Interviewer: The target is the octopus death domain-containing protein CRADD: MANKQQLRNSIKIKRCREDLVQGLDDVTIKNMVDHFLSQSFITSEEKNVIQAKETEQEKARKLLDVIHRKVESQDKQNKSKLFNGFVKCLREHNPSLATTVENADDSVPNDESVPNDELDIDNILERVKNIDLNEKMLNRILMRMGSGWESVASELGIESIKIDNVRQDNPYCTHNQKFEAFNSWRKKQAHGRGALKKLIKAIYYCSVNCNVNMNKILECIEDP

The starting minibinder is: SEEEERRRRRRRRQARNFLEYLKRFKEFLKELKEEFNEDDFEDIFYIYQEAQDQLEYFKHVEGIDEDDIDELKYVMEEIEEIVEEFKQ

Here is the predicted structure of the unmutated complex.
């Protein structure tokens, strides 16, 4: 399981996105990308995609998207090293911005709930099998679906091209990326035929490898 | 050029899609007010910040209809008012 400090680090980067986009220049981005590649935090393909962007702002945005996904991965060791490397590279070129990121508000709801792997998933799936997944409920669930949403979308059969398209269409608003992908999928489900059950099952399956709090997801259902 | 025209058309479509999303998100926030949970505020605030970043992008790119930008600003102001109510 990912620890709560790593979730907080992802929130800090998110909260500073506008400042980071405005403050990252080509030199800083290049040095950061080269460092991340040398430490195996990113792949050569990810470096190429970042550097292929036309403007400094587009490069910064893509870099931050890649970092966001990597910081929220289940690899605990890489999560910590990646964030620390990001801040270190940032401090070398823009100490004020690095301080802003470190001091950013990282408040998240704290939850004293049963760990995901101790949940009785078969019981949960039985309880939700006849509950319709409406737009309000979907929005609430997506609000609490953090890292790994692309994996959940893939598990539901949403094509990788669709996932790429919603990310390109909504480069700065992750919730809209999720909403476009999952709402499109929801509308294709047969009426009354267990879309919520499928979604909860996919989230649970991916929660083994992703930072997802199943109890907070399930709260969205028990409060219709 | 045709490439430039294609980019402008894509950005116009993106802006209109974002406007539709913001209107839906506003309605969702209104519904959520009736069931307010302090834990939801932090998630709502982060989504609001992301939406502001998206609006700033559209304000700085060429090819977006000024009427669409004005409408985006108006809906974002309505969303901001609702978010401020959640802070209370």
């Amino acid at each position: 399981m990912a620890n709560k400090q790593q979730l907080r680090n992802s929130i800090k980067i998110k909260r500073c996105r506008e400042d980071l986009v405005q403050g990252l220049d080509d030199v800083t981005i290049k040095n950061m990308v080269d460092h991340f590649l040398s430490q195996s935090f990113i792949t050569s393909e990810e470096k190429n995609v970042i550097q292929a962007k036309e403007t400094e702002q587009e490069k910064a945005r893509k870099l931050l998207d890649v970092i966001h996904r990597k910081v929220e991965s289940q690899d605990k060791q890489n999560k910590s090293k990646l964030f620390n490397g990001f801040v270190k590279c940032l401090r070398e070129h823009n100490p004020s911005l690095a301080t802003t990121v470190e001091n950013a508000d990282d408040s998240v709801p704290n939850d004293e709930s049963v760990p995901n792997d101790e949940l009785d998933i078969d019981n949960i799936l039985e309880r939700v099998k006849n509950i319709d997944l409406n737009e309000k409920m979907l929005n609430r669930i997506l609000m609490r679906m953090g890292s790994g949403w692309e994996s959940v979308a893939s598990e539901l059969g949403i094509e990788s091209i669709k996932i790429d398209n919603v990310r390109q269409d909504n480069p700065y608003c992750t919730h809209n990326q999720k909403f476009e992908a999952f709402n499109s999928w929801r509308k294709k489900q047969a009426h009354g035929r267990g879309a919520l059950k499928k979604l909860i099952k996919a989230i649970y399956y991916c929660s083994v490898n992703c930072n997802v709090n199943m109890n907070k997801i399930l709260e969205c259902i028990e409060d219709p | 050029s045709e490439e430039e025209e294609r980019r402008r058309r894509r950005r116009r479509r993106q802006a209109r899609n974002f406007l539709e999303y913001l209107k839906r998100f506003k309605e969702f926030l209104k519904e959520l007010k009736e069931e307010f949970n302090e834990d939801d505020f932090e998630d709502i605030f982060y989504i609001y910040q992301e939406a502001q970043d998206q609006l700033e992008y559209f304000k700085h790119v060429e090819g977006i209809d000024e009427d669409d930008i004005d409408e985006l600003k108006y809906v974002m102001e309505e969303i901001e008012e609702i978010v401020e109510e959640f802070k209370q």

Designer: All structures and binding outcomes here are computed predictions, not measurements.

Interviewer: In the first round, do the binder mutations Phe28Tyr and Glu35Gln strengthen or weaken the complex?

Designer: They are predicted to weaken it greatly. Phe28, on the binder's first helix, lies against target Lys136, Asn139, Arg140 and Met143, and tyrosine loses the Lys136 contact. In the following loop, neutral Gln35 gives up the salt bridges to target Lys136 and Arg140. Either change could be responsible. The starting design remains the reference, the best so far, on which each round builds.

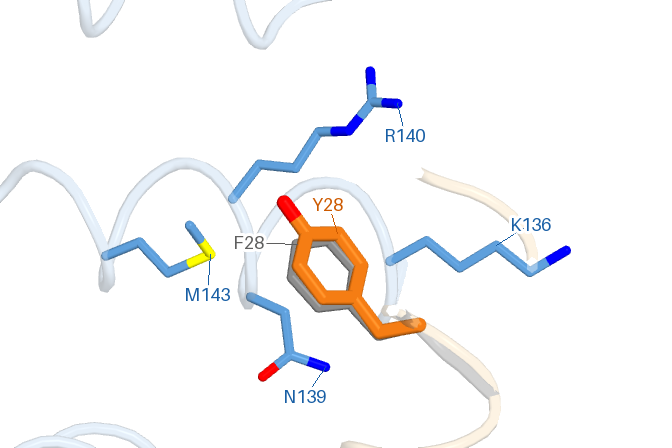
Phe28Tyr, with the old side chain in gray, the new one in orange, and target Lys136, Asn139, Arg140 and Met143 in blue. Throughout, dashed lines are the polar contacts of just the one model drawn; the text follows the consensus of the predictions, so the two can differ.

Interviewer: How do Arg24Tyr and Leu32Trp affect affinity?

Designer: Predicted affinity falls sharply. Tyr24 keeps arginine's contact with target Phe179, reaches Glu135 and hydrogen-bonds to Asn139. Trp32, however, trades leucine's packing against target Arg140 and Met143 for Lys136. The large ring may fit that patch poorly, though its effect isn't isolated. Neither mutation is kept.

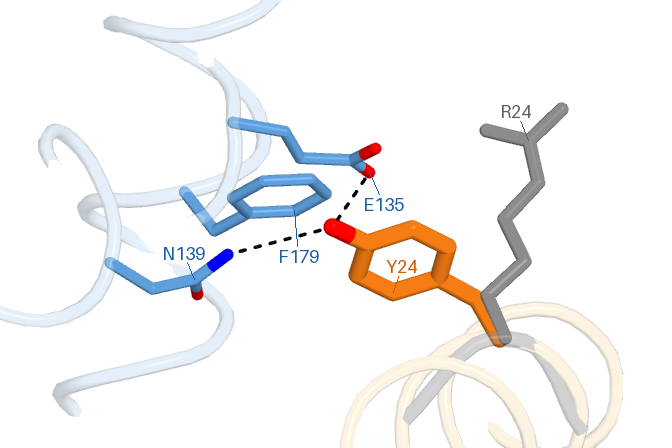
Arg24Tyr beside target Glu135, Asn139 and Phe179.

Interviewer: Do Asp40Arg and Gln54Lys hurt binding?

Designer: Yes, predicted binding suffers badly, and both are dropped. On the reference's second helix, Asp40 forms a salt bridge with target Arg144, while Gln54 hydrogen-bonds to the backbone of target Tyr172 and Cys173. The mutant cannot be placed reliably, so its contacts are unknown. Repulsion between Arg40 and target Arg144 is one plausible cause.

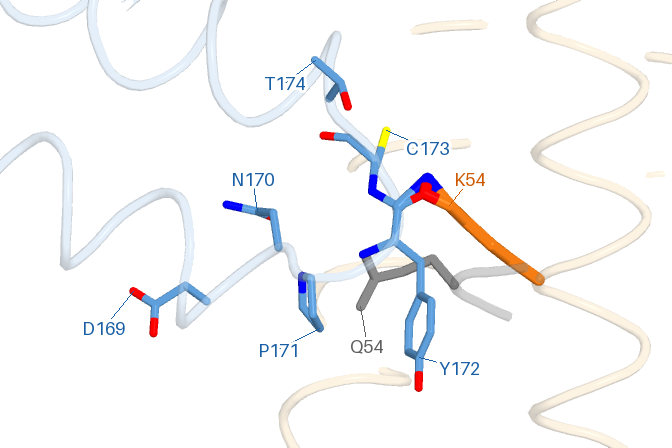
Gln54Lys with the target stretch from Asp169 to Thr174.

Interviewer: Do Arg7Ser and Ile47Ala make the binder stickier?

Designer: No, it is modelled as about equally sticky, so the reference stands. Binder position 7 has no lasting target contact with either residue. Ile47 touches target Met143 and His175, whereas the smaller alanine reaches only His175. The full bulk of isoleucine seems dispensable.

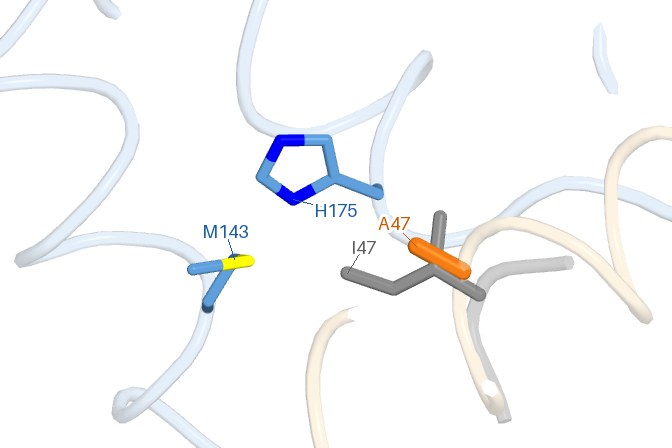
Ile47Ala near target Met143 and His175.

Interviewer: Do Tyr46Phe and Gln54Tyr compromise recognition of the target?

Designer: Yes, predicted recognition is poorer, and neither is kept. Binder position 46 makes no stable contact either way. Tyr54 lies along the target loop from Asn170 to Cys173, but exchanges glutamine's hydrogen bonds to the Tyr172 and Cys173 backbone for bonding to the Asp169 backbone. That loop may prefer an amide, which both donates and accepts hydrogen bonds, to extra aromatic surface.

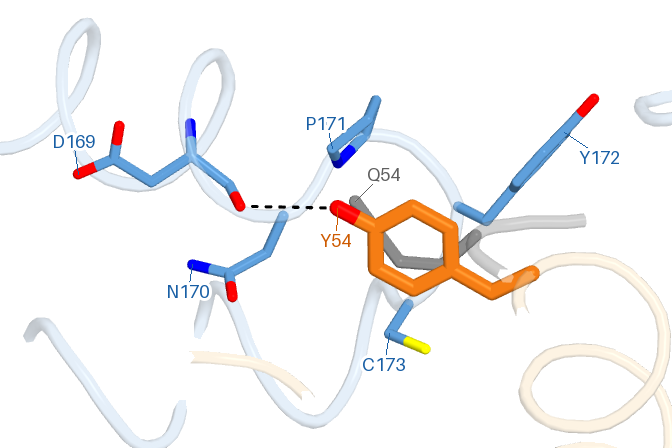
Gln54Tyr with target Asp169, Asn170, Pro171, Tyr172 and Cys173.

Interviewer: Do Phe28Tyr and Ile47Leu compromise binding relative to the reference?

Designer: Yes, severely in the prediction, and both are discarded. The binder shifts on the target, Tyr28 loses phenylalanine's contacts with target Lys136 and Asn139, and Leu47 only grazes target Met143 and His175. Both rounds with Tyr28 fare badly, suggesting that its hydroxyl is unwelcome, although each includes another mutation.

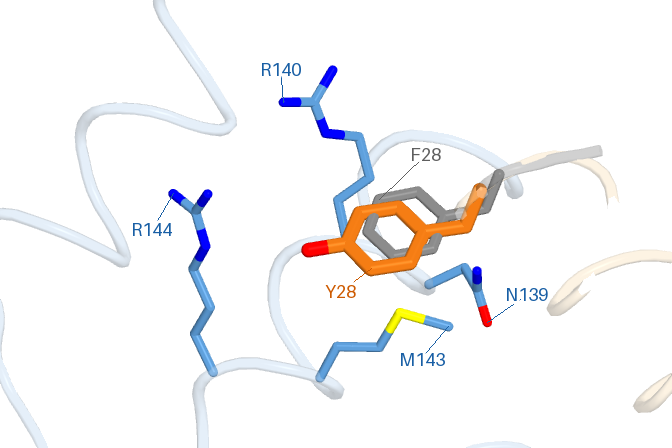
Phe28Tyr beside target Asn139, Arg140, Met143 and Arg144.

Interviewer: Do Arg10Lys and Tyr46Asp strengthen or weaken the complex?

Designer: Neither, by the prediction, so the reference stays. Lys10 preserves the hydrogen bond to target Gln168 but lacks arginine's salt bridge with Asp169, which suggests that bridge matters little. Binder position 46 still has no steady partner.

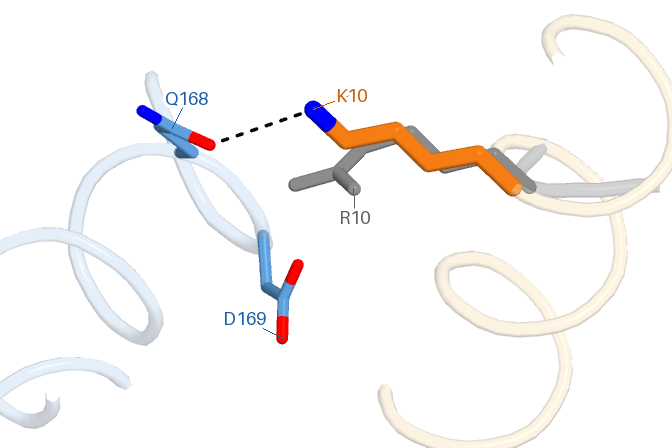
Arg10Lys near target Gln168 and Asp169.

Interviewer: What do Gln14Tyr and Phe45Asp do to affinity?

Designer: Computed affinity decreases, and neither carries forward. Gln14 rests against target Asp169 and hydrogen-bonds to the Gln168 backbone. Tyrosine stays against Asp169 and bonds to it instead. Binder position 45 has no persistent target contact, although replacing phenylalanine with a charge might unsettle the binder itself. The contacts don't clearly explain the loss.

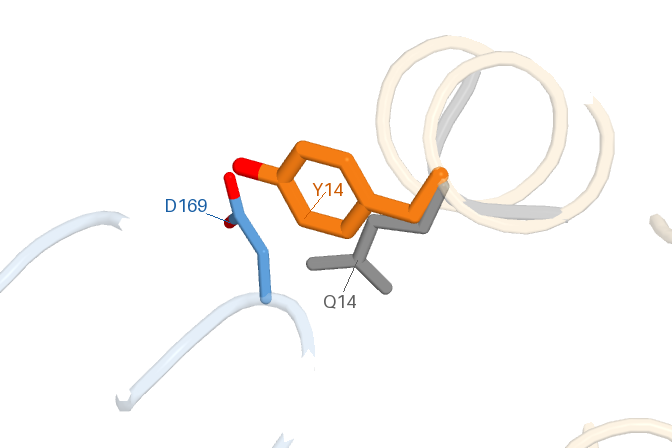
Gln14Tyr beside target Asp169.

Interviewer: Do Tyr21Leu and Asp39Glu hurt binding?

Designer: No, they are predicted to help, and this becomes the reference. Leu21 keeps the packing against target Asn176 and Phe179, giving up tyrosine's Cys173 contact and His175 hydrogen bond. Asp39 touches target Pro109, whereas the longer Glu39 forms a salt bridge with target Lys216. Binder Asn17 also gains a hydrogen bond to target Glu180. Neither mutation can be credited alone.

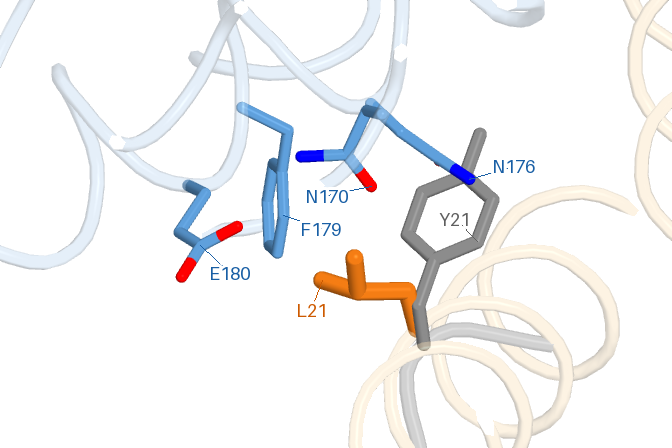
Tyr21Leu with target Asn170, Asn176, Phe179 and Glu180.

Interviewer: Do Leu21Tyr and Ile47Val make this new reference stickier?

Designer: No, expected stickiness is about the same, and neither is adopted. Tyr21 recovers its contacts with target Cys173 and His175, while binder Asn17 loses its bond to target Glu180. Valine, like isoleucine, touches target Met143 and His175. Binder Asp43 gains a salt bridge to target Arg144, and binder Glu50 a hydrogen bond to the target's His175 backbone. Gains and losses may cancel.

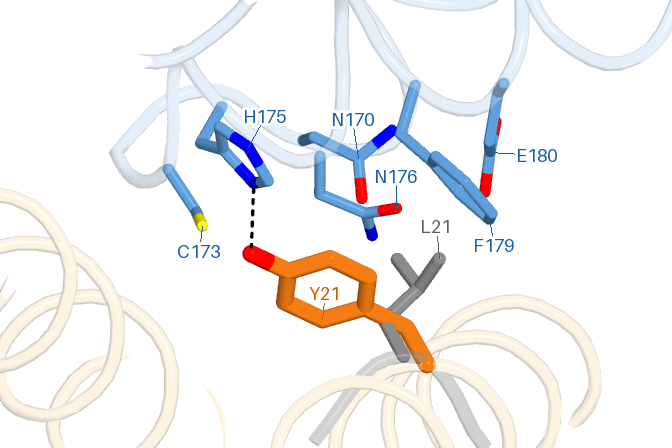
Leu21Tyr with target Cys173, His175, Asn176, Phe179 and Glu180.

Interviewer: Is recognition compromised by Asn17Arg and Phe28Gln?

Designer: Yes, predicted recognition is far worse, so both are dropped. Arg17 turns the hydrogen bond with target Glu180 into a salt bridge, but Gln28 retains only target Lys136 and Asn139, losing Arg140 and Met143. A polar amide is probably a poor substitute for a ring lying against methionine and the carbon chain of arginine.

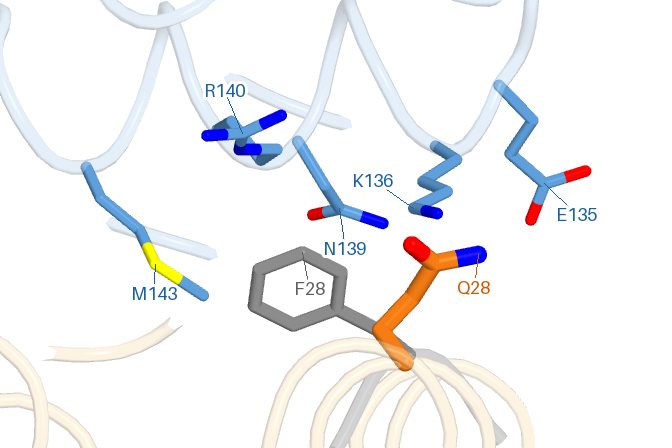
Phe28Gln beside target Glu135, Lys136, Asn139, Arg140 and Met143.

Interviewer: Compared with the reference, do Leu21Tyr and Asp53Ser compromise binding?

Designer: Yes, modelled binding is weaker, and the reference holds. There, binder Asp53 forms salt bridges with target Lys53 and Lys62 and touches Val49 and Tyr172. Serine keeps only Tyr172. Tyr21 regains target Cys173, this time without bonding to His175, and binder Asn17 again loses target Glu180. The lost charge pairing is a likely cause, but tyrosine may contribute.

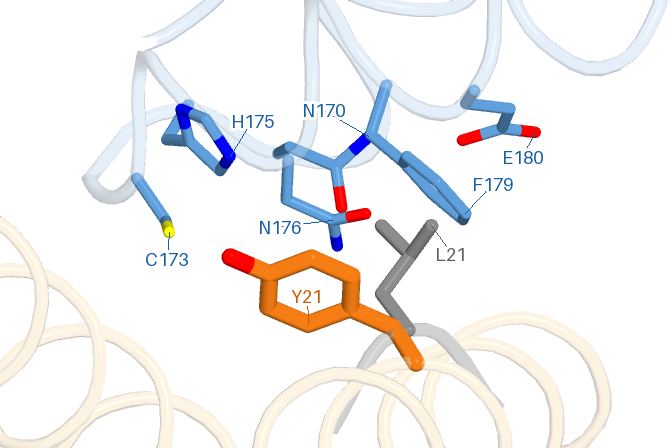
Leu21Tyr near target Asn170, Cys173, His175, Asn176 and Phe179.

Interviewer: Is the complex stronger or weaker with Leu32Ile and Glu50Tyr?

Designer: Much weaker, according to the prediction, and neither is kept. Binder position 32 switches from target Arg140 to Lys136. Glu50 pairs with target Arg69 and hydrogen-bonds to the Thr174 backbone. Tyrosine loses those interactions and bonds to the backbone of target Asp65 and Arg69, while still touching Cys173. The missing carboxylate may matter, as may isoleucine's different branching.

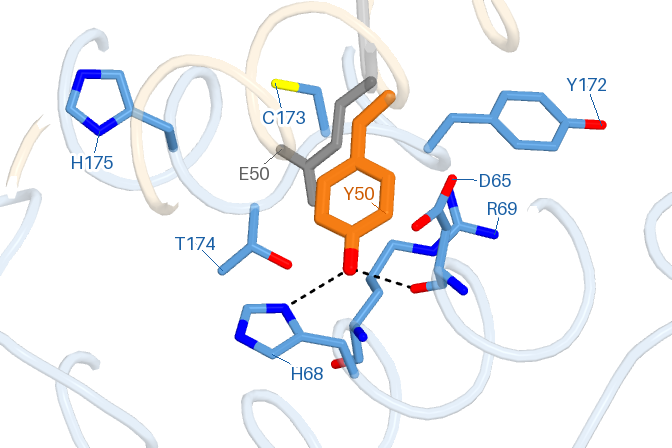
Glu50Tyr with target Asp65, Arg69, Cys173 and Thr174.

Interviewer: How does affinity respond to Ile47Val and Ala51His?

Designer: Predicted affinity increases, and both join the reference. Val47 preserves the contacts with target Met143 and His175. Ala51 has no steady contact, but histidine reaches target Cys173 and Asn176 and hydrogen-bonds to the latter. Binder Asp43 and Glu50 gain the same interactions as in the earlier valine round, and binder Leu21 now touches target Glu180. Histidine plausibly fills unused space, though it is never tested alone.

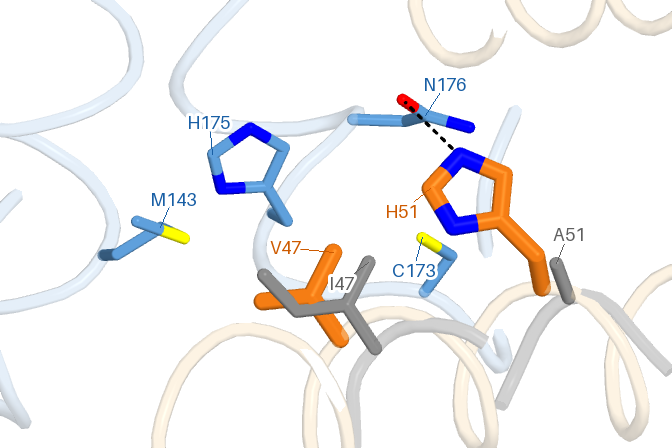
Ile47Val and Ala51His with target Met143, Cys173, His175 and Asn176.

Interviewer: Do Phe28Ser and Glu31Gln hurt binding?

Designer: Yes, the predicted loss is large, and both are discarded. Little Ser28 touches only target Asn139, leaving Lys136, Arg140 and Met143. Gln31 sits more fully against target Lys136 than glutamate does, but apparently cannot make up for the missing ring.

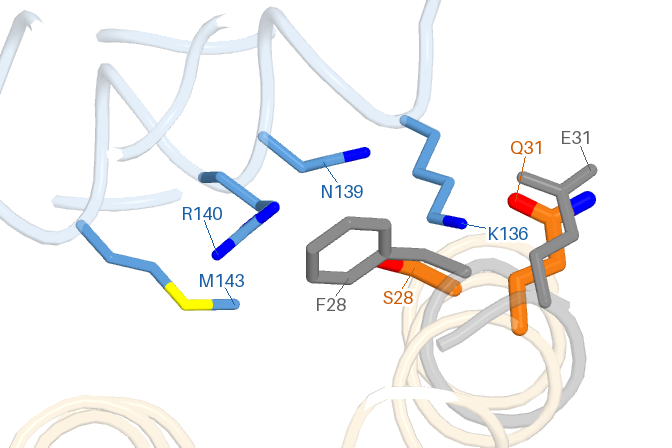
Phe28Ser and Glu31Gln beside target Lys136, Asn139, Arg140 and Met143.

Interviewer: Is the binder stickier with Glu34Asp and His60Asn?

Designer: No, it is predicted to be about as sticky, and the reference is unchanged. Neither position engages the target consistently before or after mutation, which fits that result.

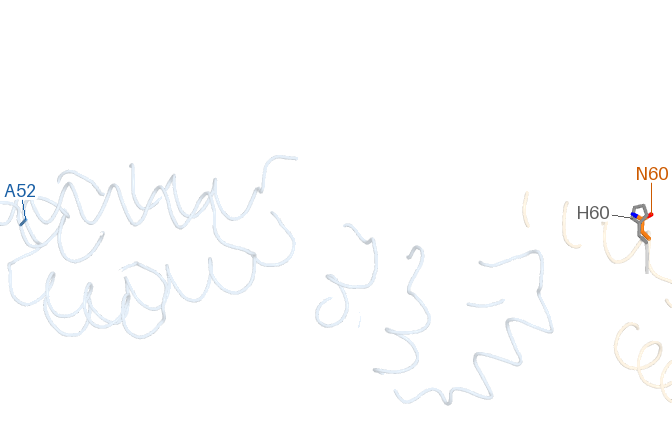
His60Asn with target Ala52.

Interviewer: Which design comes out best overall?

Designer: The one carrying Tyr21Leu, Asp39Glu, Ile47Val and Ala51His. Its predicted binding is far better than the starting design's, and its interface is modelled with confidence.

Its sequence is: SEEEERRRRRRRRQARNFLELLKRFKEFLKELKEEFNEEDFEDIFYVYQEHQDQLEYFKHVEGIDEDDIDELKYVMEEIEEIVEEFKQ

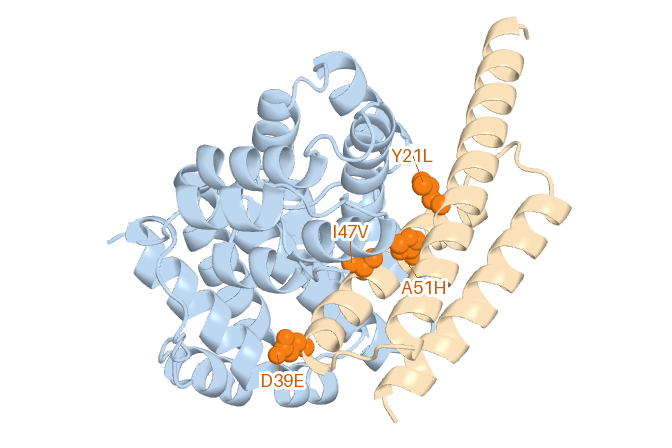
The whole final complex, with the target in pale blue, the binder in pale orange and the side chains that differ from the start as orange spheres.

Interviewer: What does this target want from a binder?

Designer: The predictions favor nonpolar packing bordered by acids and hydrogen bonds, though paired mutations make each preference an inference. On the binder's first helix, they favor phenylalanine at 28 against target Lys136, Asn139, Arg140 and Met143. Every round with tyrosine, glutamine or serine there fares far worse. They also favor leucine at 32 over tryptophan or isoleucine. Leucine at 21 suits target Asn176 and Phe179, though tyrosine is tolerated in one pairing.

On the second helix, they favor valine or isoleucine at 47 against target Met143 and His175, with alanine tolerated. Histidine at 51, alongside Val47, suits target Asn176, and glutamine at 54 suits the backbone around target Tyr172. Acids are favored at binder 40, facing target Arg140 and Arg144, at binder 50, facing the target's Thr174 and His175 backbone, and at binder 53, facing target Lys53, Lys62 and Arg69.

The predictions disfavor designs that remove or reverse those charges, or put tyrosine at binder 14, 50 or 54. Binder positions 7, 34, 46 and 60 appear to leave room for change.